Engineer: The target is SH3 domain-binding glutamic acid-rich-like protein 3, with this sequence: MVITIYYASITATPELESQQKTIFNTLDCLNIQYQLVDLSTGQGLLEEMRAKIRDPKAVAPQMFNGDQYCGGYEVFFQAVEAKKVKEFLKLETCQN

The starting design is a 78-residue minibinder: QSEREILEEIAEAAKNRDAKAAEKGFRKLRKWIKDNEKILPKEYIRNTRKILRIFRDYGREGDFPMLYLAAEIFLNEQ

The predicted pose of the binder on its target:
Amino acid sequence: MVITIYYASITATPELESQQKTIFNTLDCLNIQYQLVDLSTGQGLLEEMRAKIRDPKAVAPQMFNGDQYCGGYEVFFQAVEAKKVKEFLKLETCQN
Amino acid sequence: QSEREILEEIAEAAKNRDAKAAEKGFRKLRKWIKDNEKILPKEYIRNTRKILRIFRDYGREGDFPMLYLAAEIFLNEQ
Repeated sequence: MVITIYYASITATPELESQQKTIFNTLDCLNIQYQLVDLSTGQGLLEEMRAKIRDPKAVAPQMFNGDQYCGGYEVFFQAVEAKKVKEFLKLETCQN
Repeated sequence: QSEREILEEIAEAAKNRDAKAAEKGFRKLRKWIKDNEKILPKEYIRNTRKILRIFRDYGREGDFPMLYLAAEIFLNEQ
């Protein structure tokens, strides 16, 4: 199973840039491998992401484990504060 | 000085918001990397260089809460 982060390399706001940087830095510090899908690089990637989440208003950044949706920045950072990032990413198993 | 001891020093500096101590810790980690780069697996050294870059970026921005968090995260995964 592969951790995938949908993100935007061309960002509309400094806040989005900072949120994405926080995600990347945190996963790097945890030595968690991940792949990136840059919404800025292709037509239809945003719609693909939104379809997988079933939320037509979803925006970057968004995290998946394989086909399982993990969450966006707010839920991710709550997991950081709780020291449950691996659970948030569904890497330590159990029910989702 | 071990990598873990250097990382603890960086975390303590961030906790105290001590920019000089943080920078000293960054220099120690850089030296540790240089002293060990021919002994340890290249992937480990490459990852540790990336972590040092993250620490220095937070230090330059004065973001000591994030520096502390990053240092503690990396320490707990060692």

How does it sit?

Analyst: The structures and outcomes here are all computed rather than measured, and may be mistaken. The binder presents its third and fourth helices. On helix 3, K50 lies against target D28, I51 against target C29 and I54 against target N25. Binder Y58 both rests on N25 and hydrogen-bonds to it, while E61 forms a salt bridge with target K21. On helix 4, L69 meets target F77, I73 covers target C29 and L30, and E77 touches L30 while pairing with target K86.

Engineer: With that design as the current lead, does the swap K50Q make the binder stick better?

Analyst: No, predicted binding is far worse. Lysine lies against target D28, whereas the glutamine variant has no reliable placement. Losing a positive charge beside an acidic residue may be the cause.

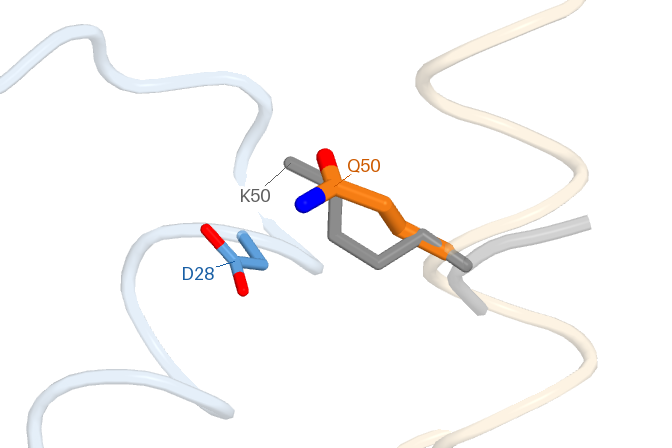
K50Q beside target D28, with the old side chain gray, the new one orange and target residues blue. The close-ups each come from a single predicted structure, whose polar contacts are dashed; the text counts only contacts that most of the models share.

Engineer: Is T48N worth pursuing?

Analyst: No, it is expected to bind far worse. Binder T48, in helix 3, has no lasting contact with the target, so contacts don't explain why the variant's placement becomes uncertain.

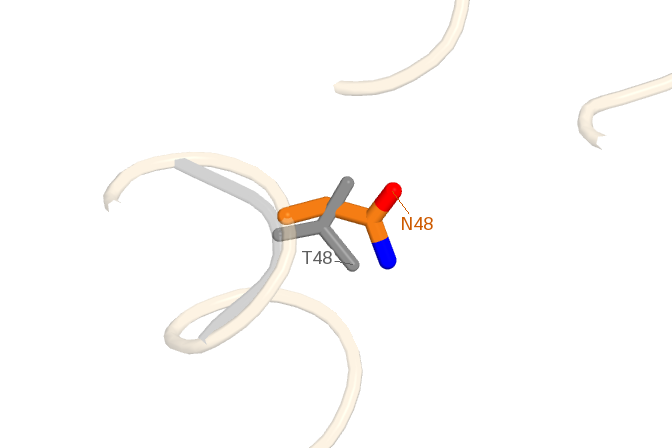
T48N overlaid on the earlier design's pose, with no target residue near enough to draw.

Engineer: Does K50D weaken or strengthen the association?

Analyst: It weakens it sharply in the prediction, leaving no dependable pose. Aspartate would put a negative charge where lysine meets target D28, and the two acids probably repel.

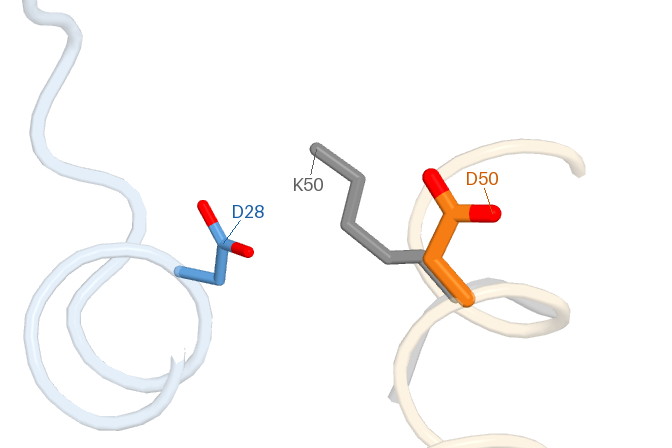
K50D overlaid on the earlier design's pose, beside target D28.

Engineer: Does I73K help the binder hold on?

Analyst: No, computed binding is much worse, and the fit is unresolved. Isoleucine gives target C29 and L30 a nonpolar partner. Lysine would bring a charge into that patch, where shedding its water is likely costly.

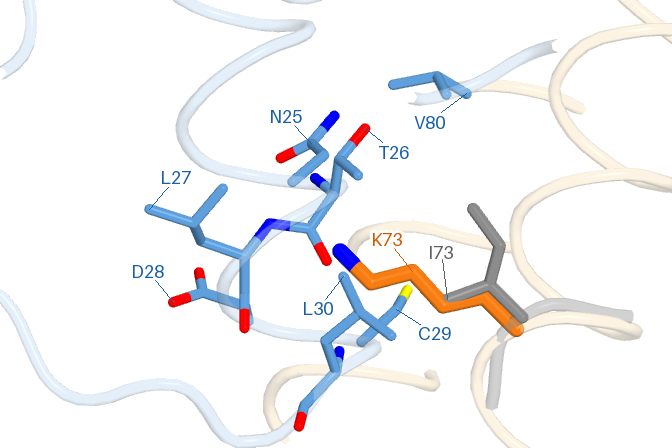
I73K overlaid on the earlier design's pose, with target residues including C29, L30 and V80.

Engineer: Is K50Y a step worth taking?

Analyst: No, it is predicted to bind far worse, with no clear docking position. Tyrosine offers plenty of surface, but apparently that cannot replace a flexible, positive side chain against target D28.

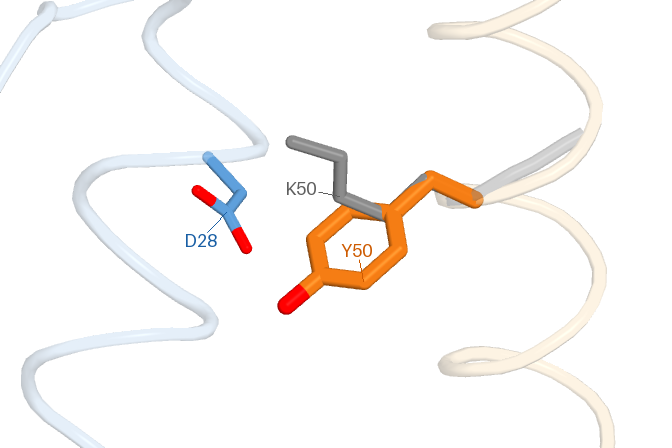
K50Y overlaid on the earlier design's pose, beside target D28.

Engineer: Which way does I73W move the association?

Analyst: Toward much weaker predicted binding, without a trustworthy pose. Tryptophan is hydrophobic like isoleucine, but its rings may be too bulky for the space against target C29 and L30.

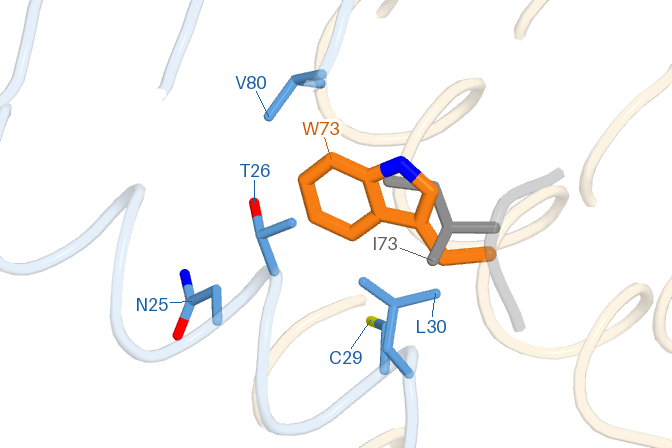
I73W overlaid on the earlier design's pose, with target N25, T26, C29, L30 and V80.

Engineer: Does I51V+I73A make it stick better?

Analyst: Yes, modelled binding improves greatly, and this becomes the current lead. V51 keeps the contact with target C29, while A73 gives up C29 but retains target L30. Elsewhere, binder I54 gains target C29, E72 forms a salt bridge with target K83, and E77 reaches target N31. Smaller side chains may let the helices settle closer, though neither swap can be credited alone.

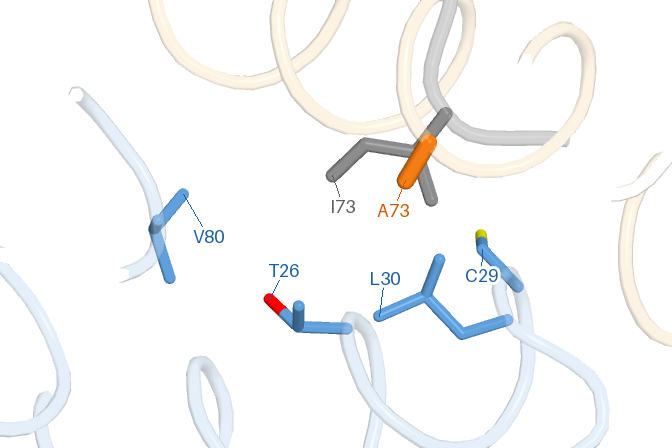
I73A with target T26, C29, L30 and V80.

Engineer: On that new lead, is F55W worth pursuing?

Analyst: No, predicted binding falls steeply. Binder F55, in helix 3, only grazes target C29, and the tryptophan variant cannot be placed with confidence. The larger ring may crowd the interface or the binder's own core.

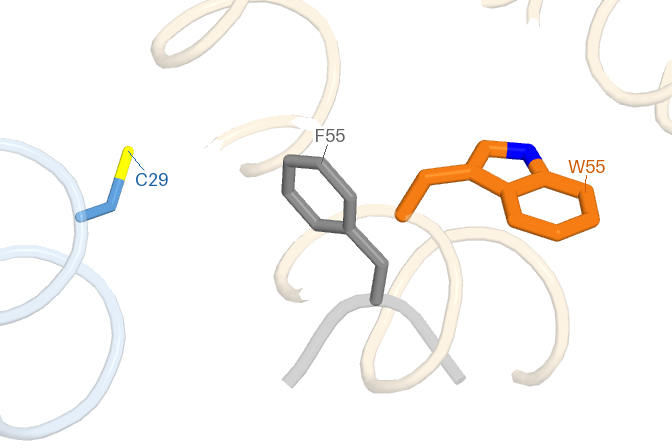
F55W near target C29.

Engineer: Does I54L+M66V loosen or tighten the association?

Analyst: It is expected to loosen it greatly, and no convincing pose emerges. In the current lead, I54 lies across target N25, D28 and C29, while M66 in helix 4 meets target T22 and F77. Leucine branches differently and valine has less reach, so either could spoil the fit.

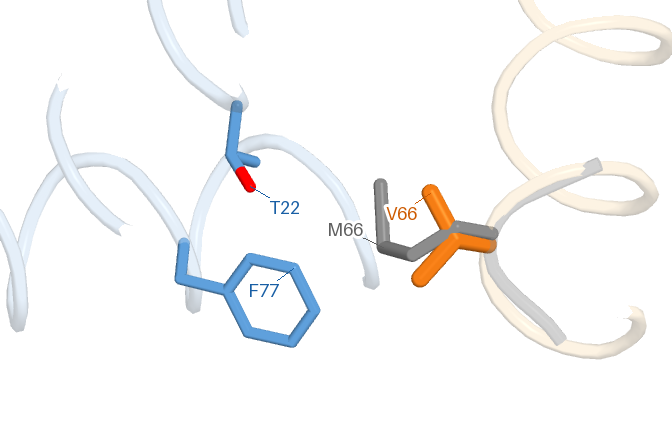
M66V overlaid on the earlier design's pose, with target T22 and F77.

Engineer: Does W32F+Y58L improve the grip?

Analyst: No, computed binding is far worse, with the placement in doubt. Binder W32, in helix 2, makes no consistent target contact, but Y58 offers target N25 a ring and a hydrogen bond, both of which leucine lacks. That loss is plausible as a cause, although W32F could also disturb the fold.

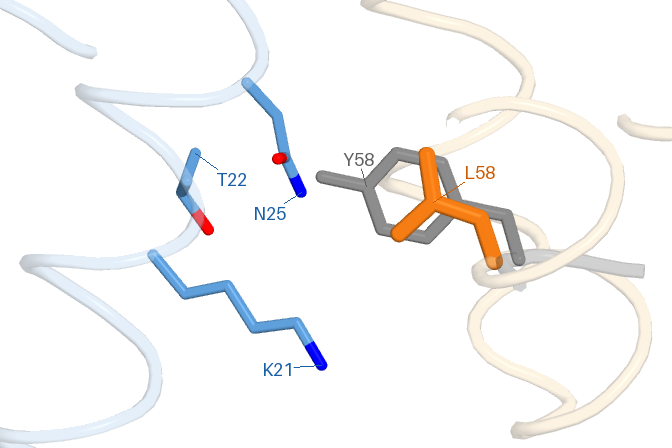
Y58L with target K21, T22 and N25.

Engineer: Is P65R worth taking forward?

Analyst: Yes, it is predicted to bind better, and it joins I51V+I73A in the current lead. Proline at this helix 4 position has no steady partner, whereas arginine forms a salt bridge with target E81. Binder E77 loses its contact with target N31, but the new charge pair seems to outweigh that.

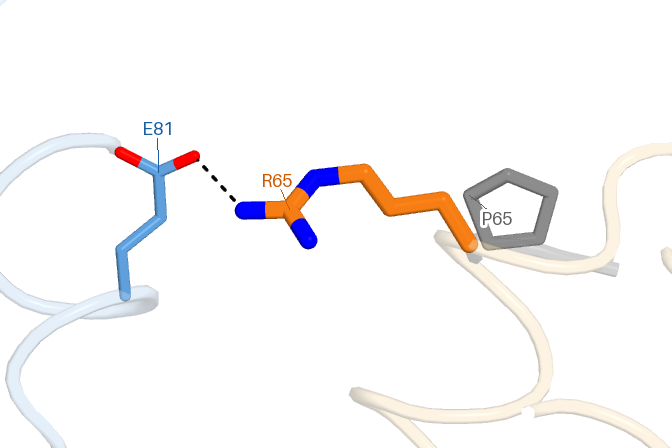
P65R with target E81.

Engineer: Does R65Y+E72Q strengthen or weaken the association?

Analyst: It weakens it severely in the prediction, and the pose becomes unreliable. The swaps remove the charges that pair binder R65 with target E81 and binder E72 with target K83. This step suggests the bridges matter, without separating their contributions.

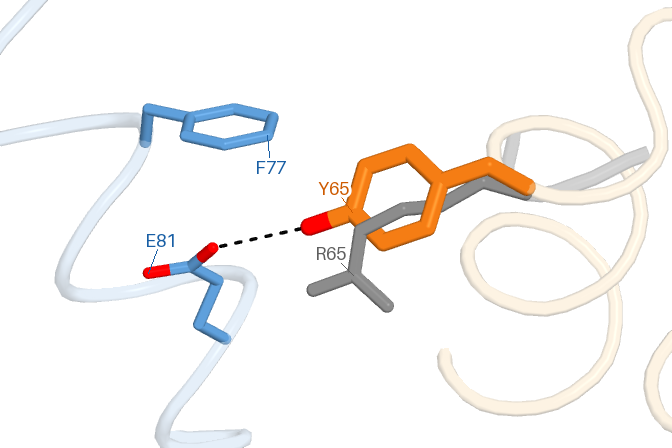
R65Y with target F77 and E81.

Engineer: Does Y58E make the binder stick better?

Analyst: No, modelled binding is far worse. Glutamate still hydrogen-bonds to target N25, but loses the packing that tyrosine provides there. A hydrogen bond alone appears insufficient, which points to a role for the ring.

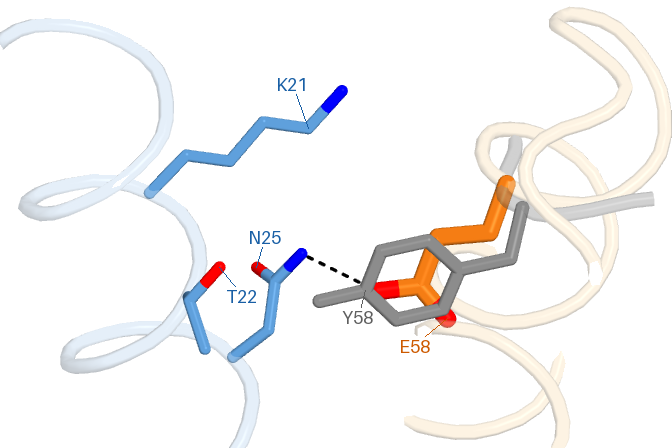
Y58E with target K21, T22 and N25.

Engineer: Is K50E worth pursuing for binding?

Analyst: No, it is expected to bind much worse, with no secure placement. Glutamate would face target D28 with a like charge. Glutamine, aspartate and tyrosine also fare badly here, so the shared problem is probably the loss of lysine's positive charge.

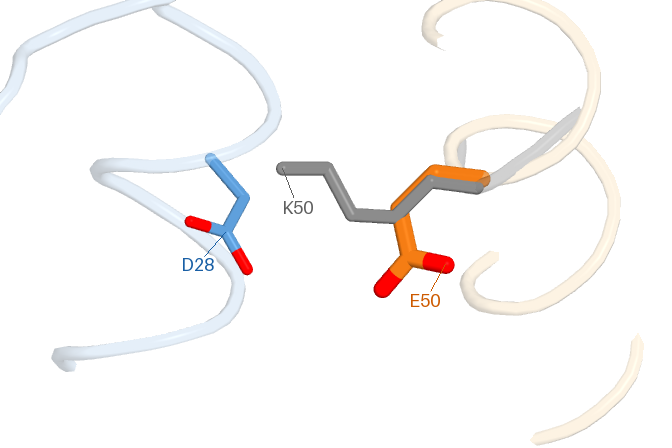
K50E overlaid on the earlier design's pose, beside target D28.

Engineer: What does I54F+E77Y do to the association?

Analyst: It greatly weakens predicted binding and leaves the arrangement uncertain. Binder I54 fits against target N25 and C29, where phenylalanine may be too large. Binder E77 touches target L30 and bridges to target K86, a charge pairing tyrosine cannot keep. Either swap could be responsible.

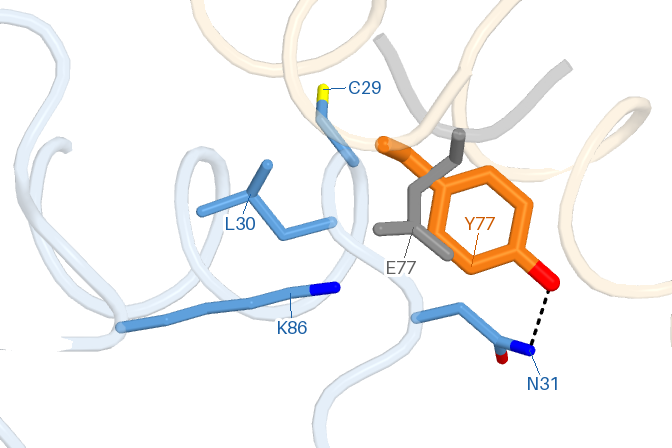
E77Y with target C29, L30, N31 and K86.

Engineer: Does N76S help the binder stick?

Analyst: Yes, computed binding improves, and the swap is kept. Asparagine at this helix 4 position has no stable target contact, and serine only brushes target L30. So light a touch hardly explains the gain, though a smaller side chain may be easier to accommodate.

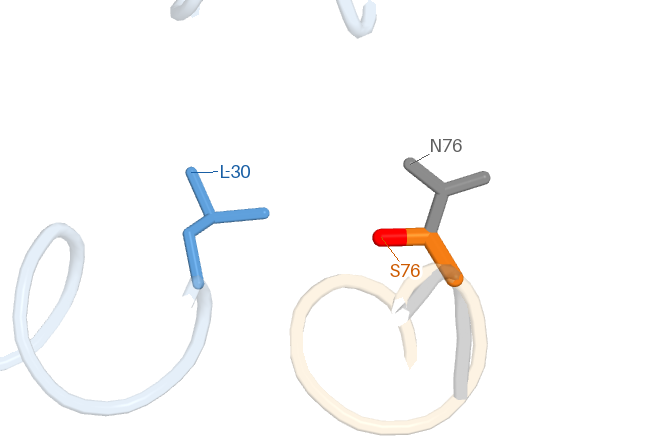
N76S near target L30.

Engineer: Which design ranks best overall?

Analyst: The one carrying I51V+P65R+I73A+N76S, which has a confidently modelled interface and is predicted to bind far better than the start: QSEREILEEIAEAAKNRDAKAAEKGFRKLRKWIKDNEKILPKEYIRNTRKVLRIFRDYGREGDFRMLYLAAEAFLSEQ

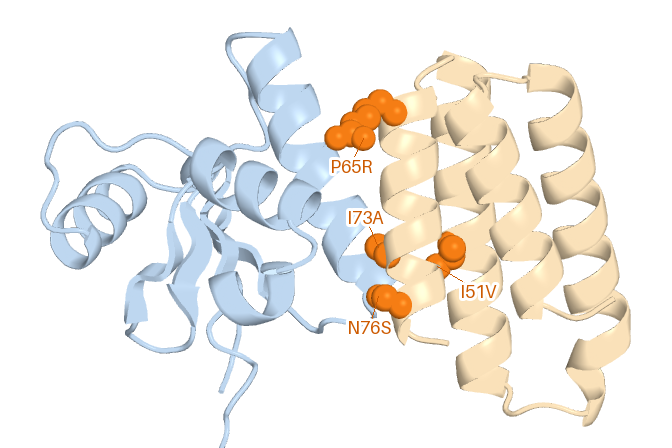
The whole final complex, with the target pale blue, the binder pale orange and side chains that differ from the start as orange spheres.

Engineer: So what does this target want from a binder?

Analyst: The predictions favor a snug nonpolar center around target C29 and L30, supplied by binder V51, I54, A73 and F74, with the small residues at 51 and 73 supported as a pair. Alongside it, binder M66 and L69 cover target F77, and L69 also meets target V80. They favor lysine at binder position 50 beside target D28, tyrosine at 58 for both packing and hydrogen bonding with target N25, and serine over asparagine at 76.

Around that center they favor complementary charges, with binder E61, R65, E72 and E77 facing target K21, E81, K83 and K86 respectively. They argue against losing the positive charge at binder position 50 or the ring at 58, placing lysine or tryptophan at 73, and introducing tryptophan at 55 or asparagine at 48. The paired swaps that reshape I54 or neutralize the salt bridges are also disfavored, though the cost of each individual change remains unknown.